A surface crowded with arginines poses an awkward chemical problem. Their charged tips are well solvated, so a binder that buries them must replace the water with suitable polar partners, while also fitting their nonpolar stems and the leucines nearby. The site considered here, on a glutaredoxin family protein from a Thermoleophilia bacterium, is such a surface, and the binder is an antibody Fv. All structures, and all gains or losses in binding, are computed rather than measured.

Target: MPESPLLTVYTAHNCSLCDDVREVLEPLAPELSLRVEWVHIDGDPELEARWREQIPVGVLEGRRVFKYRVNEHQLRLRIARLRGNP

Starting Fv: VH: EVQLVESGGGLVQPGKSLKLSCEASGFTFKIFAMHWVRQAPGRGLESVAYIGNNGGRTKYADAVKGRFTVSRDNAKNLLFLQMNILKSEDTAMYYCARSDLDGDYWGQGTMVTVSS VL: DIQMTQSPSSLPASLGDRVTINCQASQDVLKDLNWYQQKPGKAPKLLIYYASNLADGVPSRFSGSGSGRDSSFTISSLESEDIGSYYCQQFIDLLYTFGPGTKLEIK

A model of the two together, with the target as the first chain:
């Protein structure tokens, strides 16, 4: 059975926008029972090539749902739909 | 070069099973969710199944729930669709697809014909 | 599930016409909506993503707009190569839903 939704956030060192996203997600994730995986791209050539120009980028269950900033209202809607809630 | 290549289609009798494969190359397969989409001859596009990047979450169209199973092998860059208890209405071209906000990629499809 | 509808289902038009295809979703899809073109015997081709962004290599005569439940797709000046079927598709849910399609014909 699938568990709680997984949001993967690709991030890097010395990234103030990444810190802003973290501030939004830290209190929100437990409220929504959302698993958040933080992935540093630094030093990984494939991840660097894919994501460097888009970080912080959020990928929800394999689909990119934000880059640079996360909107709390939109994220709540996306999580509700993922769970089948109206 | 991104490529998605479907295989395993063919002519099959109602009630039988068939397993489709989709081989991915040219991108990091394991970080993308994957889809199966079908199109009956002369008809529109219909989603069949979704599978998350790590295989943990799946979704199915109502018409195939309980009969079809999507799976993936990230080590081999393979996506699968196990189709059981096939019906004539399952006759369609089956595509695998990778969705991305910067552009979608679709395979060329594999034809499944369910006929007695 | 989110139901998608399109209007019109068939659209005969003349070369040079401005044509518009509408798409409605049964629920709010934000801007998570794509438009595809499909020519006979071919796989679908992405034209517009995120409601309004032009996919790479797609001519600028194609455009999309809208959000929420209502979106539209426009060809500013119809060309003969634009014959085919056009589909809207939501991707706010994990499982895609496509509109029923609009068949564009040159008369």

Numbering runs sequentially along each chain and follows no antibody scheme. Binder residues are marked VH or VL, and unmarked residues belong to the target. Each trial modifies the parent, the best design so far.

## Trial 1: CDR-H1, L1 and L3

VH Ile31Leu with VL Leu30Arg/Leu94Arg has this predicted consequence for complex formation: a large loss. In the parent, VH Ile31 rests on Trp51, VL Leu30 on Gln74 and Leu77, and VL Leu94 on Leu82. The variant cannot be placed reliably, but exchanging two nonpolar contacts for positive charges probably suits this positive surface poorly.

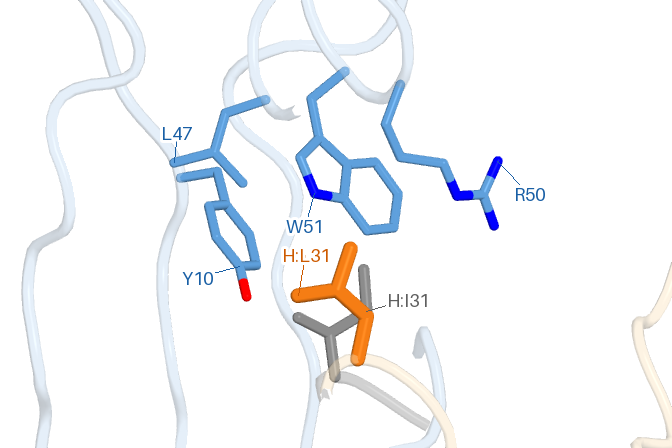
VH Ile31Leu laid onto the parent's pose, with the old side chain gray, the new one orange, and target Tyr10, Leu47, Arg50 and Trp51 blue. The close-ups each come from a single predicted structure, whose polar contacts are dashed; the text counts only contacts that most of the models share.

## Trial 2: CDR-L3

Owing to VL Leu94Asp/Tyr96Phe, the complex is predicted to weaken. The parent's VL Leu94 lies against Leu82, while VL Tyr96 only grazes Arg63. No trustworthy pose emerges, though a carboxylate facing a leucine would plausibly shed water without gaining a polar partner.

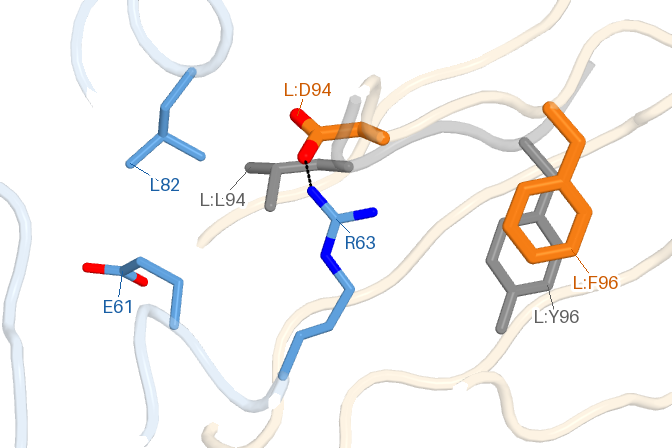
VL Leu94Asp/Tyr96Phe with target Glu61, Arg63 and Leu82.

## Trial 3: CDR-H2 and L3

With VH Arg57Lys and VL Phe91Glu, the modelled grip on the target is far looser than before. VH Arg57 ordinarily forms a salt bridge with Glu61, hydrogen-bonds to the Glu3 backbone and touches Pro2 and Leu82, while the VL Phe91 backbone bonds to Arg63. The new contacts are uncertain. Lysine keeps the charge but lacks the broad guanidinium group that can serve several partners, and losing the aromatic ring may also matter.

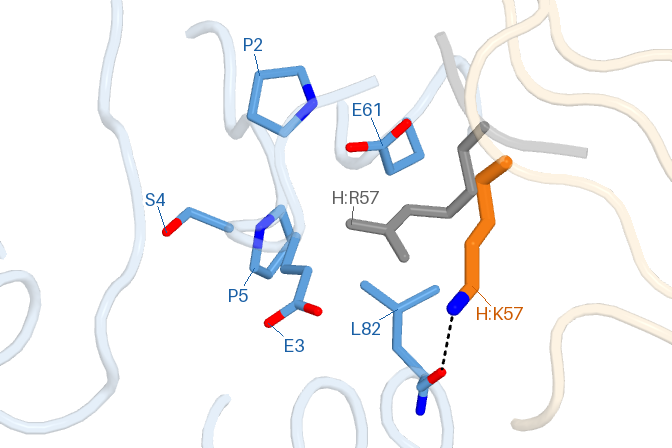
VH Arg57Lys with target Pro2, Glu3, Glu61 and Leu82.

## Trial 4: CDR-H2 and L3

For VH Asn54Ser with VL Ile92Val/Tyr96Ile, the computed effect on complex formation is a loss. Of the three, only VL Ile92 makes substantial contact in the parent, against Leu77 and Arg81. The shorter valine may fill that space less well, but the variant's placement is too uncertain to tell.

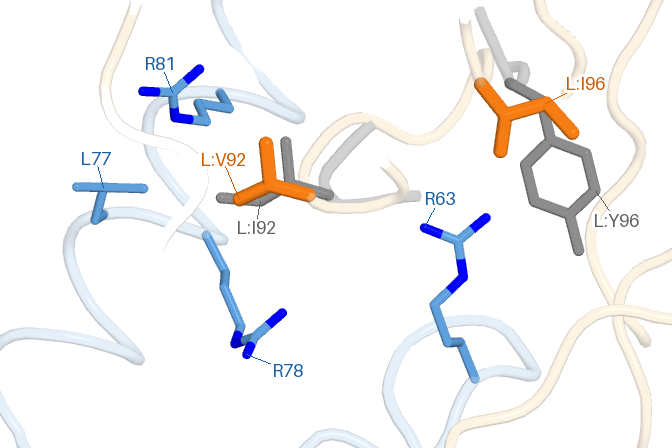
VL Ile92Val/Tyr96Ile with target Arg63, Leu77, Arg78 and Arg81.

## Trial 5: CDR-H1 and H2

Owing to VH Ile31Asp/Gly52Ser, the complex is predicted to strengthen. VH Asp31 trades packing on Trp51 for a salt bridge with Arg50. VH Ser52 settles against Glu61, which the glycine hardly reached, and VH Asn53 now packs there too. Elsewhere, VH Thr28 loses its hydrogen bond to Glu46, and VH Asp100 its salt bridge to Arg50.

A better-placed partner for Arg50, a closer fit around Glu61, or both may outweigh those losses. This variant becomes the parent.

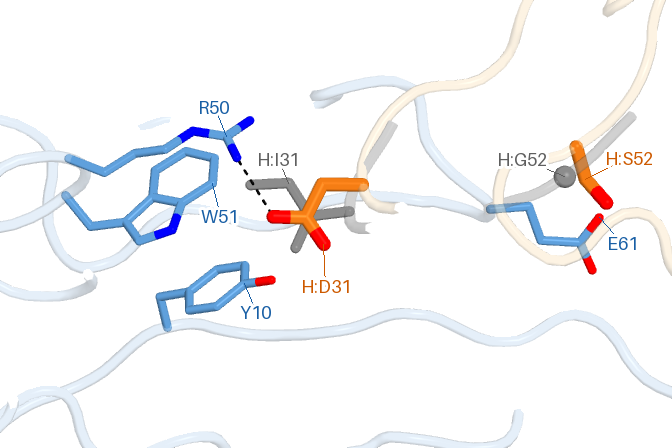
VH Ile31Asp/Gly52Ser with target Arg50, Trp51 and Glu61.

## Trial 6: CDR-H2 and L1

The variant carrying VH Arg57Asn and VL Leu30Tyr/Asp32Tyr is expected to grip far more loosely than the parent. It removes the charges behind two salt bridges, VH Arg57 to Glu61 and VL Asp32 to Arg78, and puts a bulky ring where VL Leu30 meets Gln74 and Leu77. Without a dependable pose, lost charge pairing and crowding both remain possible causes.

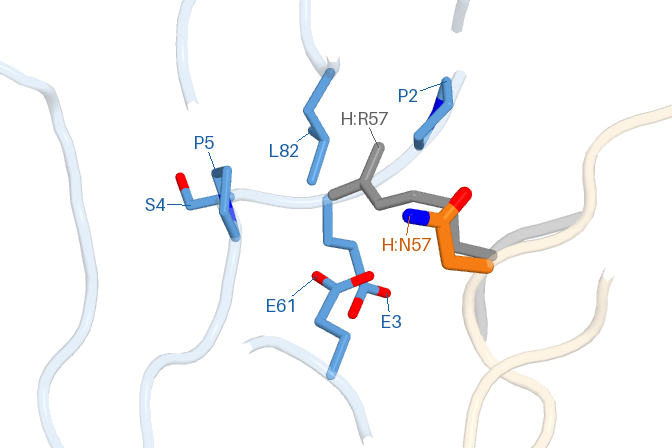
VH Arg57Asn laid onto the parent's pose, with target Glu3, Glu61 and Leu82.

## Trial 7: CDR-H3 and L1

VH Asp100Ala/Leu101Ile with VL Asp32Ile brings a large predicted loss in complex formation. In the parent, VH Asp100 pairs with Arg64, VH Leu101 leans on that same arginine, and VL Asp32 pairs with Arg78. The variant's contacts are unresolved, but removing two carboxylates that face arginines is a likely cost.

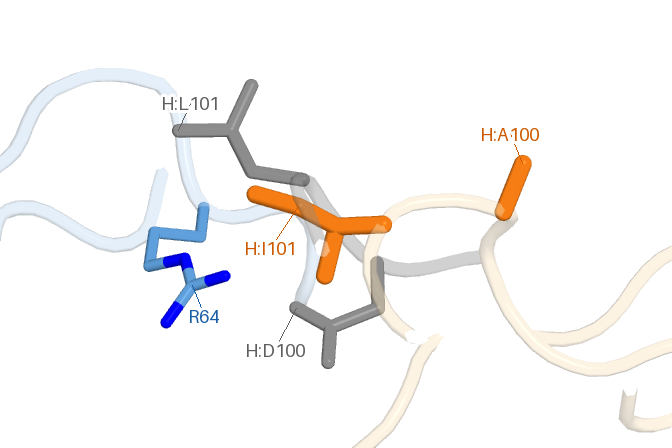
VH Asp100Ala/Leu101Ile laid onto the parent's pose, with target Arg64.

## Trial 8: CDR-H3

Owing to VH Ser99Val/Leu101Asp, the modelled complex weakens. VH Asp101 keeps the leucine's contact with Arg64 and adds a salt bridge, while VH position 99 makes no lasting contact before or after. A hydrogen bond from VH His35 to Arg63 disappears. These contacts do not clearly explain the result; the branched valine might disturb the loop from within.

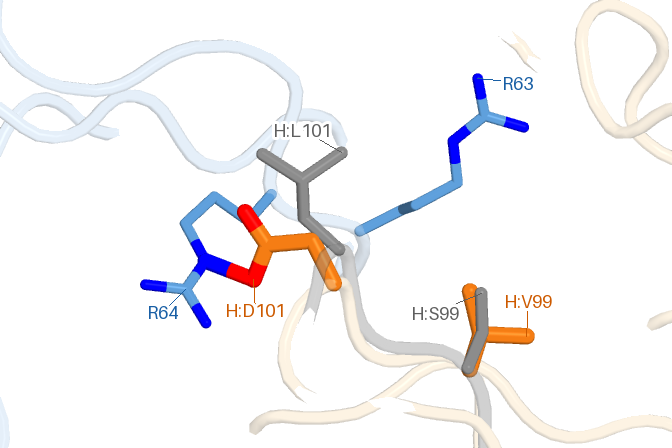
VH Ser99Val/Leu101Asp with target Arg63 and Arg64.

## Trial 9: CDR-H1, H2 and L3

With VH Ala33Asp/Asn53Asp and VL Tyr96Ile, the predicted grip is far looser than before. The parent's VH Ala33 and VH Asn53 bond backbone to backbone with Gly62 and Glu61, respectively, while VL Tyr96 brushes Arg63. No reliable arrangement is found for the variant. So close an approach may leave little room beyond alanine's methyl group, and Glu61 may repel the new acids.

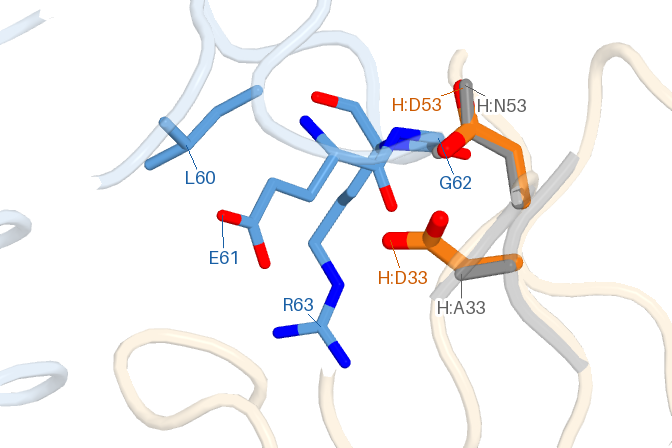
VH Ala33Asp/Asn53Asp laid onto the parent's pose, with target Glu61, Gly62 and Arg63.

## Trial 10: CDR-H1 and H3

For VH Ala33Lys/Asp100Gln, the computed consequence for complex formation is a large loss. Lysine puts a long chain where VH Ala33 nestles against Gly62, and glutamine cannot reproduce the salt bridge from VH Asp100 to Arg64. The new pose is uncertain, but setbacks with either charge at VH position 33 suggest that it needs something small and neutral.

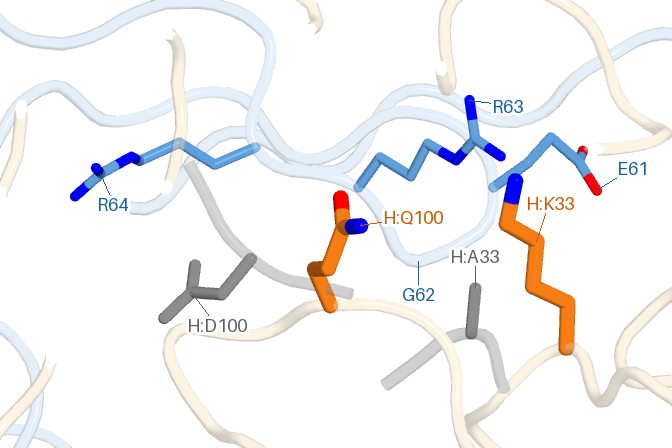
VH Ala33Lys/Asp100Gln with target Glu61, Gly62, Arg63 and Arg64.

## Trial 11: CDR-H1 and L3

Owing to VH Phe32Pro and VL Leu94Val, the complex is predicted to strengthen greatly. VH Pro32 gives up the phenylalanine's packing on Arg50 and only skims Gly62. VL Val94 stays against Leu82 and packs against Arg63, where the leucine made a backbone hydrogen bond. The bond from VH His35 to Arg63 is also lost.

The contacts alone hardly explain so large a gain. Proline may stiffen CDR-H1 in a useful shape, or the compact valine may fit better. Both replacements pass into the new parent.

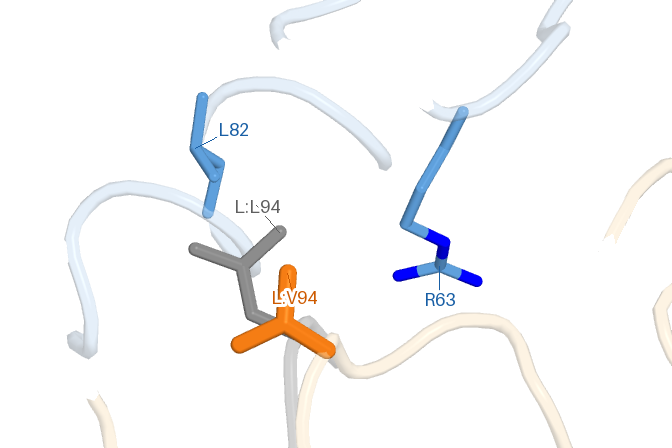
VL Leu94Val with target Arg63 and Leu82.

## Trial 12: CDR-H2 and L3

With VH Gly56Asp and VL Asp93Thr, the computed grip is far looser than the parent's. VH position 56 has no steady contact in either form. VL Thr93 still touches Arg81 but loses the aspartate's salt bridge to it, along with a backbone hydrogen bond to Arg63, and VL Ile2 leaves Arg81. New hydrogen bonds to Arg50, Arg78 and Arg81 form elsewhere, yet apparently cannot make up for the missing charge pair.

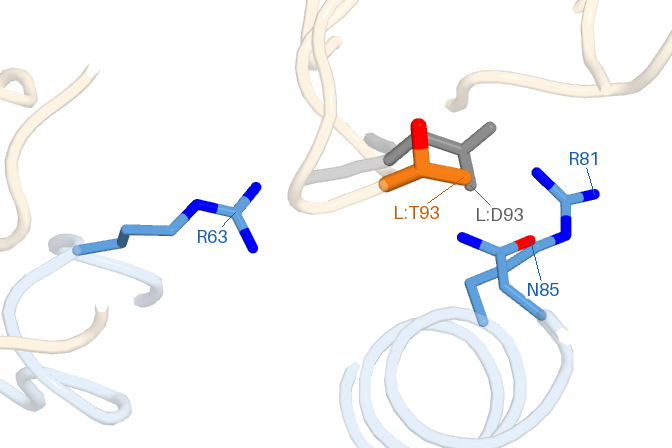
VL Asp93Thr with target Arg63, Arg81 and Asn85.

## Trial 13: CDR-H2 and H3

VH Gly56Asp/Leu101Asp/Asp104Thr brings a predicted gain in complex formation. VH Asp56 now reaches Pro2. Where the leucine lay against Arg64 and Val65, VH Asp101 packs on Arg64 and takes over its salt bridge from VH Asp102. VH position 104 stays clear of the target. Arg63 loses contact with VL Val94 but gains a salt bridge from VL Asp32 and a hydrogen bond from VL Tyr50.

Better polar pairing around these arginines may underlie the gain, and all three replacements are carried forward. Both new aspartates appeared earlier in losing variants, so a combination's result need not apply to each member.

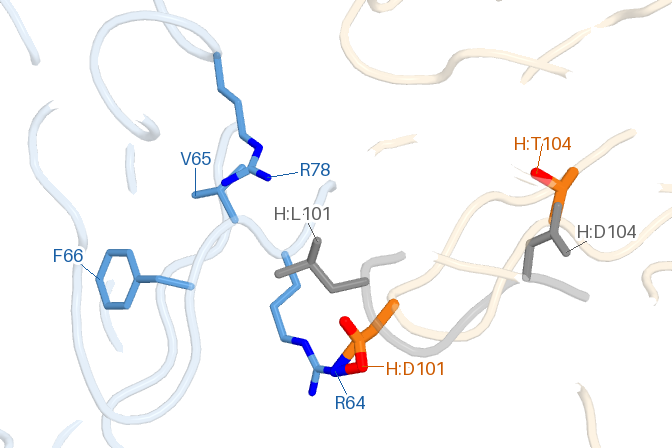
VH Leu101Asp/Asp104Thr with target Arg64, Val65, Phe66 and Arg78.

## Trial 14: CDR-H1, L1 and L3

Owing to VH Pro32Val and VL Leu30Asn/Val94Ser, the complex is expected to weaken. VH Val32 grazes Gly62 as proline does. VL Asn30 keeps Gln74 but loses Leu77, and VL Ser94 touches Arg63 instead of Leu82. The pose shifts, bringing VH Lys59 to Arg81 and Leu82 while breaking the links from VL Asp32 and VL Tyr50 to Arg63. The polar replacements probably cover the target's two leucines less well.

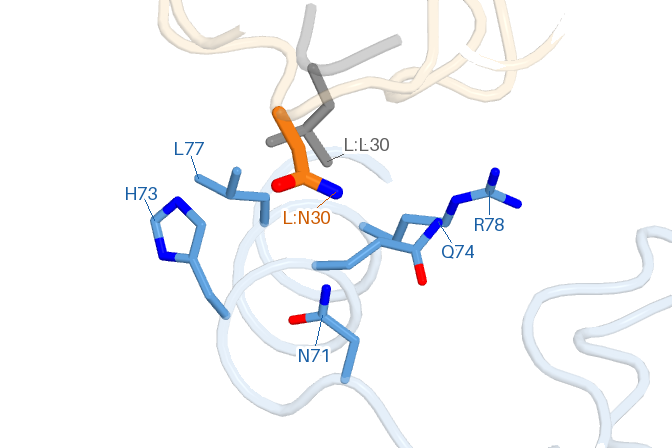
VL Leu30Asn with target Gln74, Leu77 and Arg78.

## Trial 15: CDR-H3 and L3

The variant carrying VH Ser99Val and VL Asp93Thr has a far looser predicted grip than the parent. VH position 99 again makes no steady contact, and VL Thr93 again reduces the Arg81 salt bridge to simple packing. VH Asp102 regains Arg64, but VL Tyr50 lets go of Arg63 and VL Val94 of Leu82. A second large loss with this threonine suggests that the aspartate matters, although VH Val99 may share the blame.

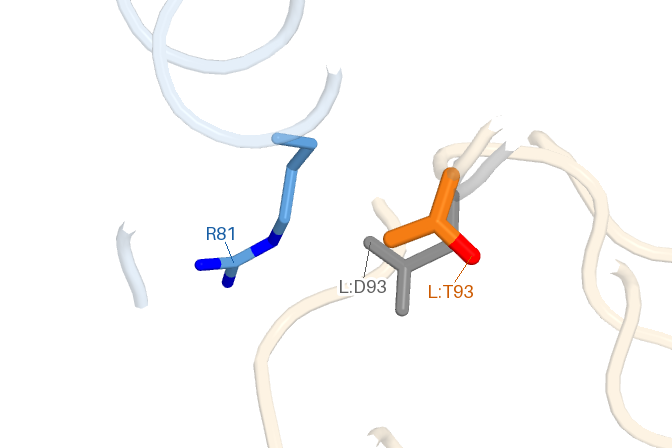
VL Asp93Thr with target Arg81.

## Trial 16: CDR-H1 and H2

For VH Pro32Phe/Asn53Asp/Asn54Ser, the modelled effect on complex formation is a loss. VH Phe32 only brushes Arg50 and Gly62, and VH position 54 remains out of contact. VH Asp53 keeps the asparagine's contacts with Glu61 and Gly62 and adds a hydrogen bond to the Gly62 backbone. However, the Fv shifts: VH Ser52 and VH Arg57 stop packing against Glu61, and VH Asp101 against Arg64. Repulsion between the new acid and Glu61 is one possible cause.

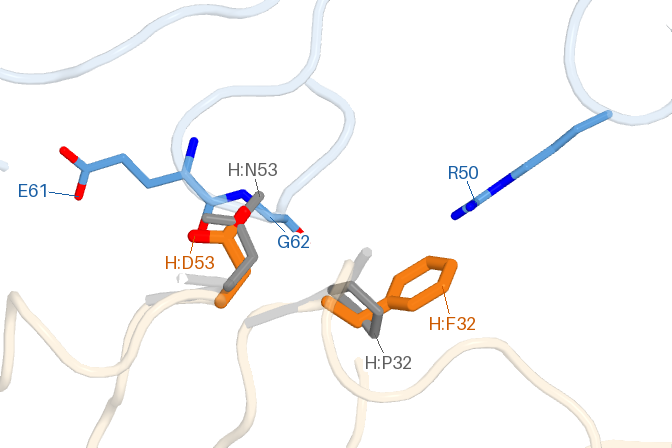
VH Pro32Phe/Asn53Asp with target Arg50, Glu61 and Gly62.

## Trial 17: CDR-H1 and L3

With VH Pro32Phe and VL Val94Pro, the predicted grip is about as tight as before. Either residue at VH position 32 scarcely meets Gly62. VL Pro94 preserves the nonpolar contact with Leu82 and also reaches Arg81. Gains elsewhere, including a salt bridge from VH Asp102 to Arg64, may balance the lost bond from VL Tyr50 to Arg63. The parent is retained.

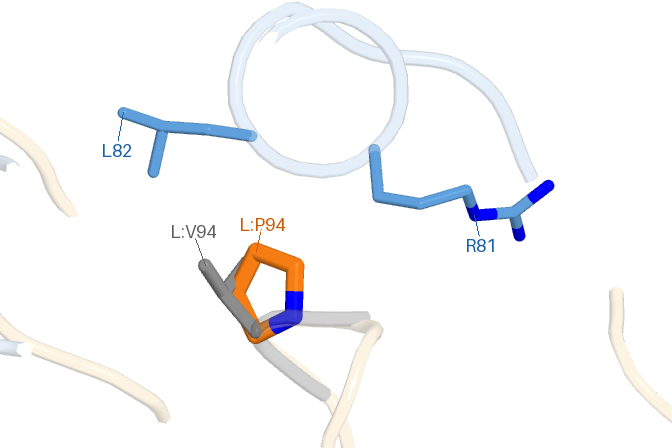
VL Val94Pro with target Arg81 and Leu82.

## What the predictions favor

The best design comes from trial 13 and is predicted to bind far better than the start. It carries VH Ile31Asp/Phe32Pro/Gly52Ser/Gly56Asp/Leu101Asp/Asp104Thr and VL Leu94Val.

Final Fv: VH: EVQLVESGGGLVQPGKSLKLSCEASGFTFKDPAMHWVRQAPGRGLESVAYISNNGDRTKYADAVKGRFTVSRDNAKNLLFLQMNILKSEDTAMYYCARSDDDGTYWGQGTMVTVSS VL: DIQMTQSPSSLPASLGDRVTINCQASQDVLKDLNWYQQKPGKAPKLLIYYASNLADGVPSRFSGSGSGRDSSFTISSLESEDIGSYYCQQFIDVLYTFGPGTKLEIK

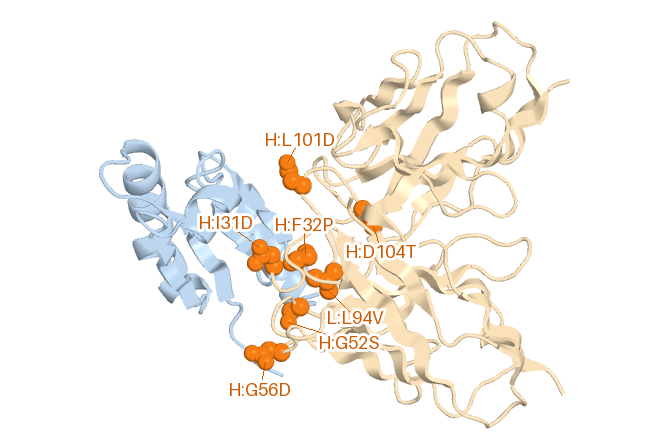
The whole final complex, with the target pale blue, the binder pale orange, and side chains that differ from the start as orange spheres.

No replacement was tested alone, so each positional preference is an inference. The predictions favor aspartates facing the target's arginines: VH Asp31 for Arg50, VH Asp101 for Arg64, VL Asp32 for Arg63 and Arg78, and VL Asp93 for Arg81. Around Glu61 and Gly62 they favor a close, neutral fit from VH Ala33, VH Ser52 and VH Asn53, with VH Arg57 supplying the positive charge. Leu77 and Leu82 call for nonpolar cover from VL Leu30, VL Ile92 and a compact residue such as valine at VL position 94.

The changes to avoid, by these predictions, are removing VL Asp32, VL Asp93 or VH Arg57, putting a larger charged residue at VH position 33, adding an acid at VH position 53 or valine at VH position 99, and setting polar or charged side chains against the target's leucines.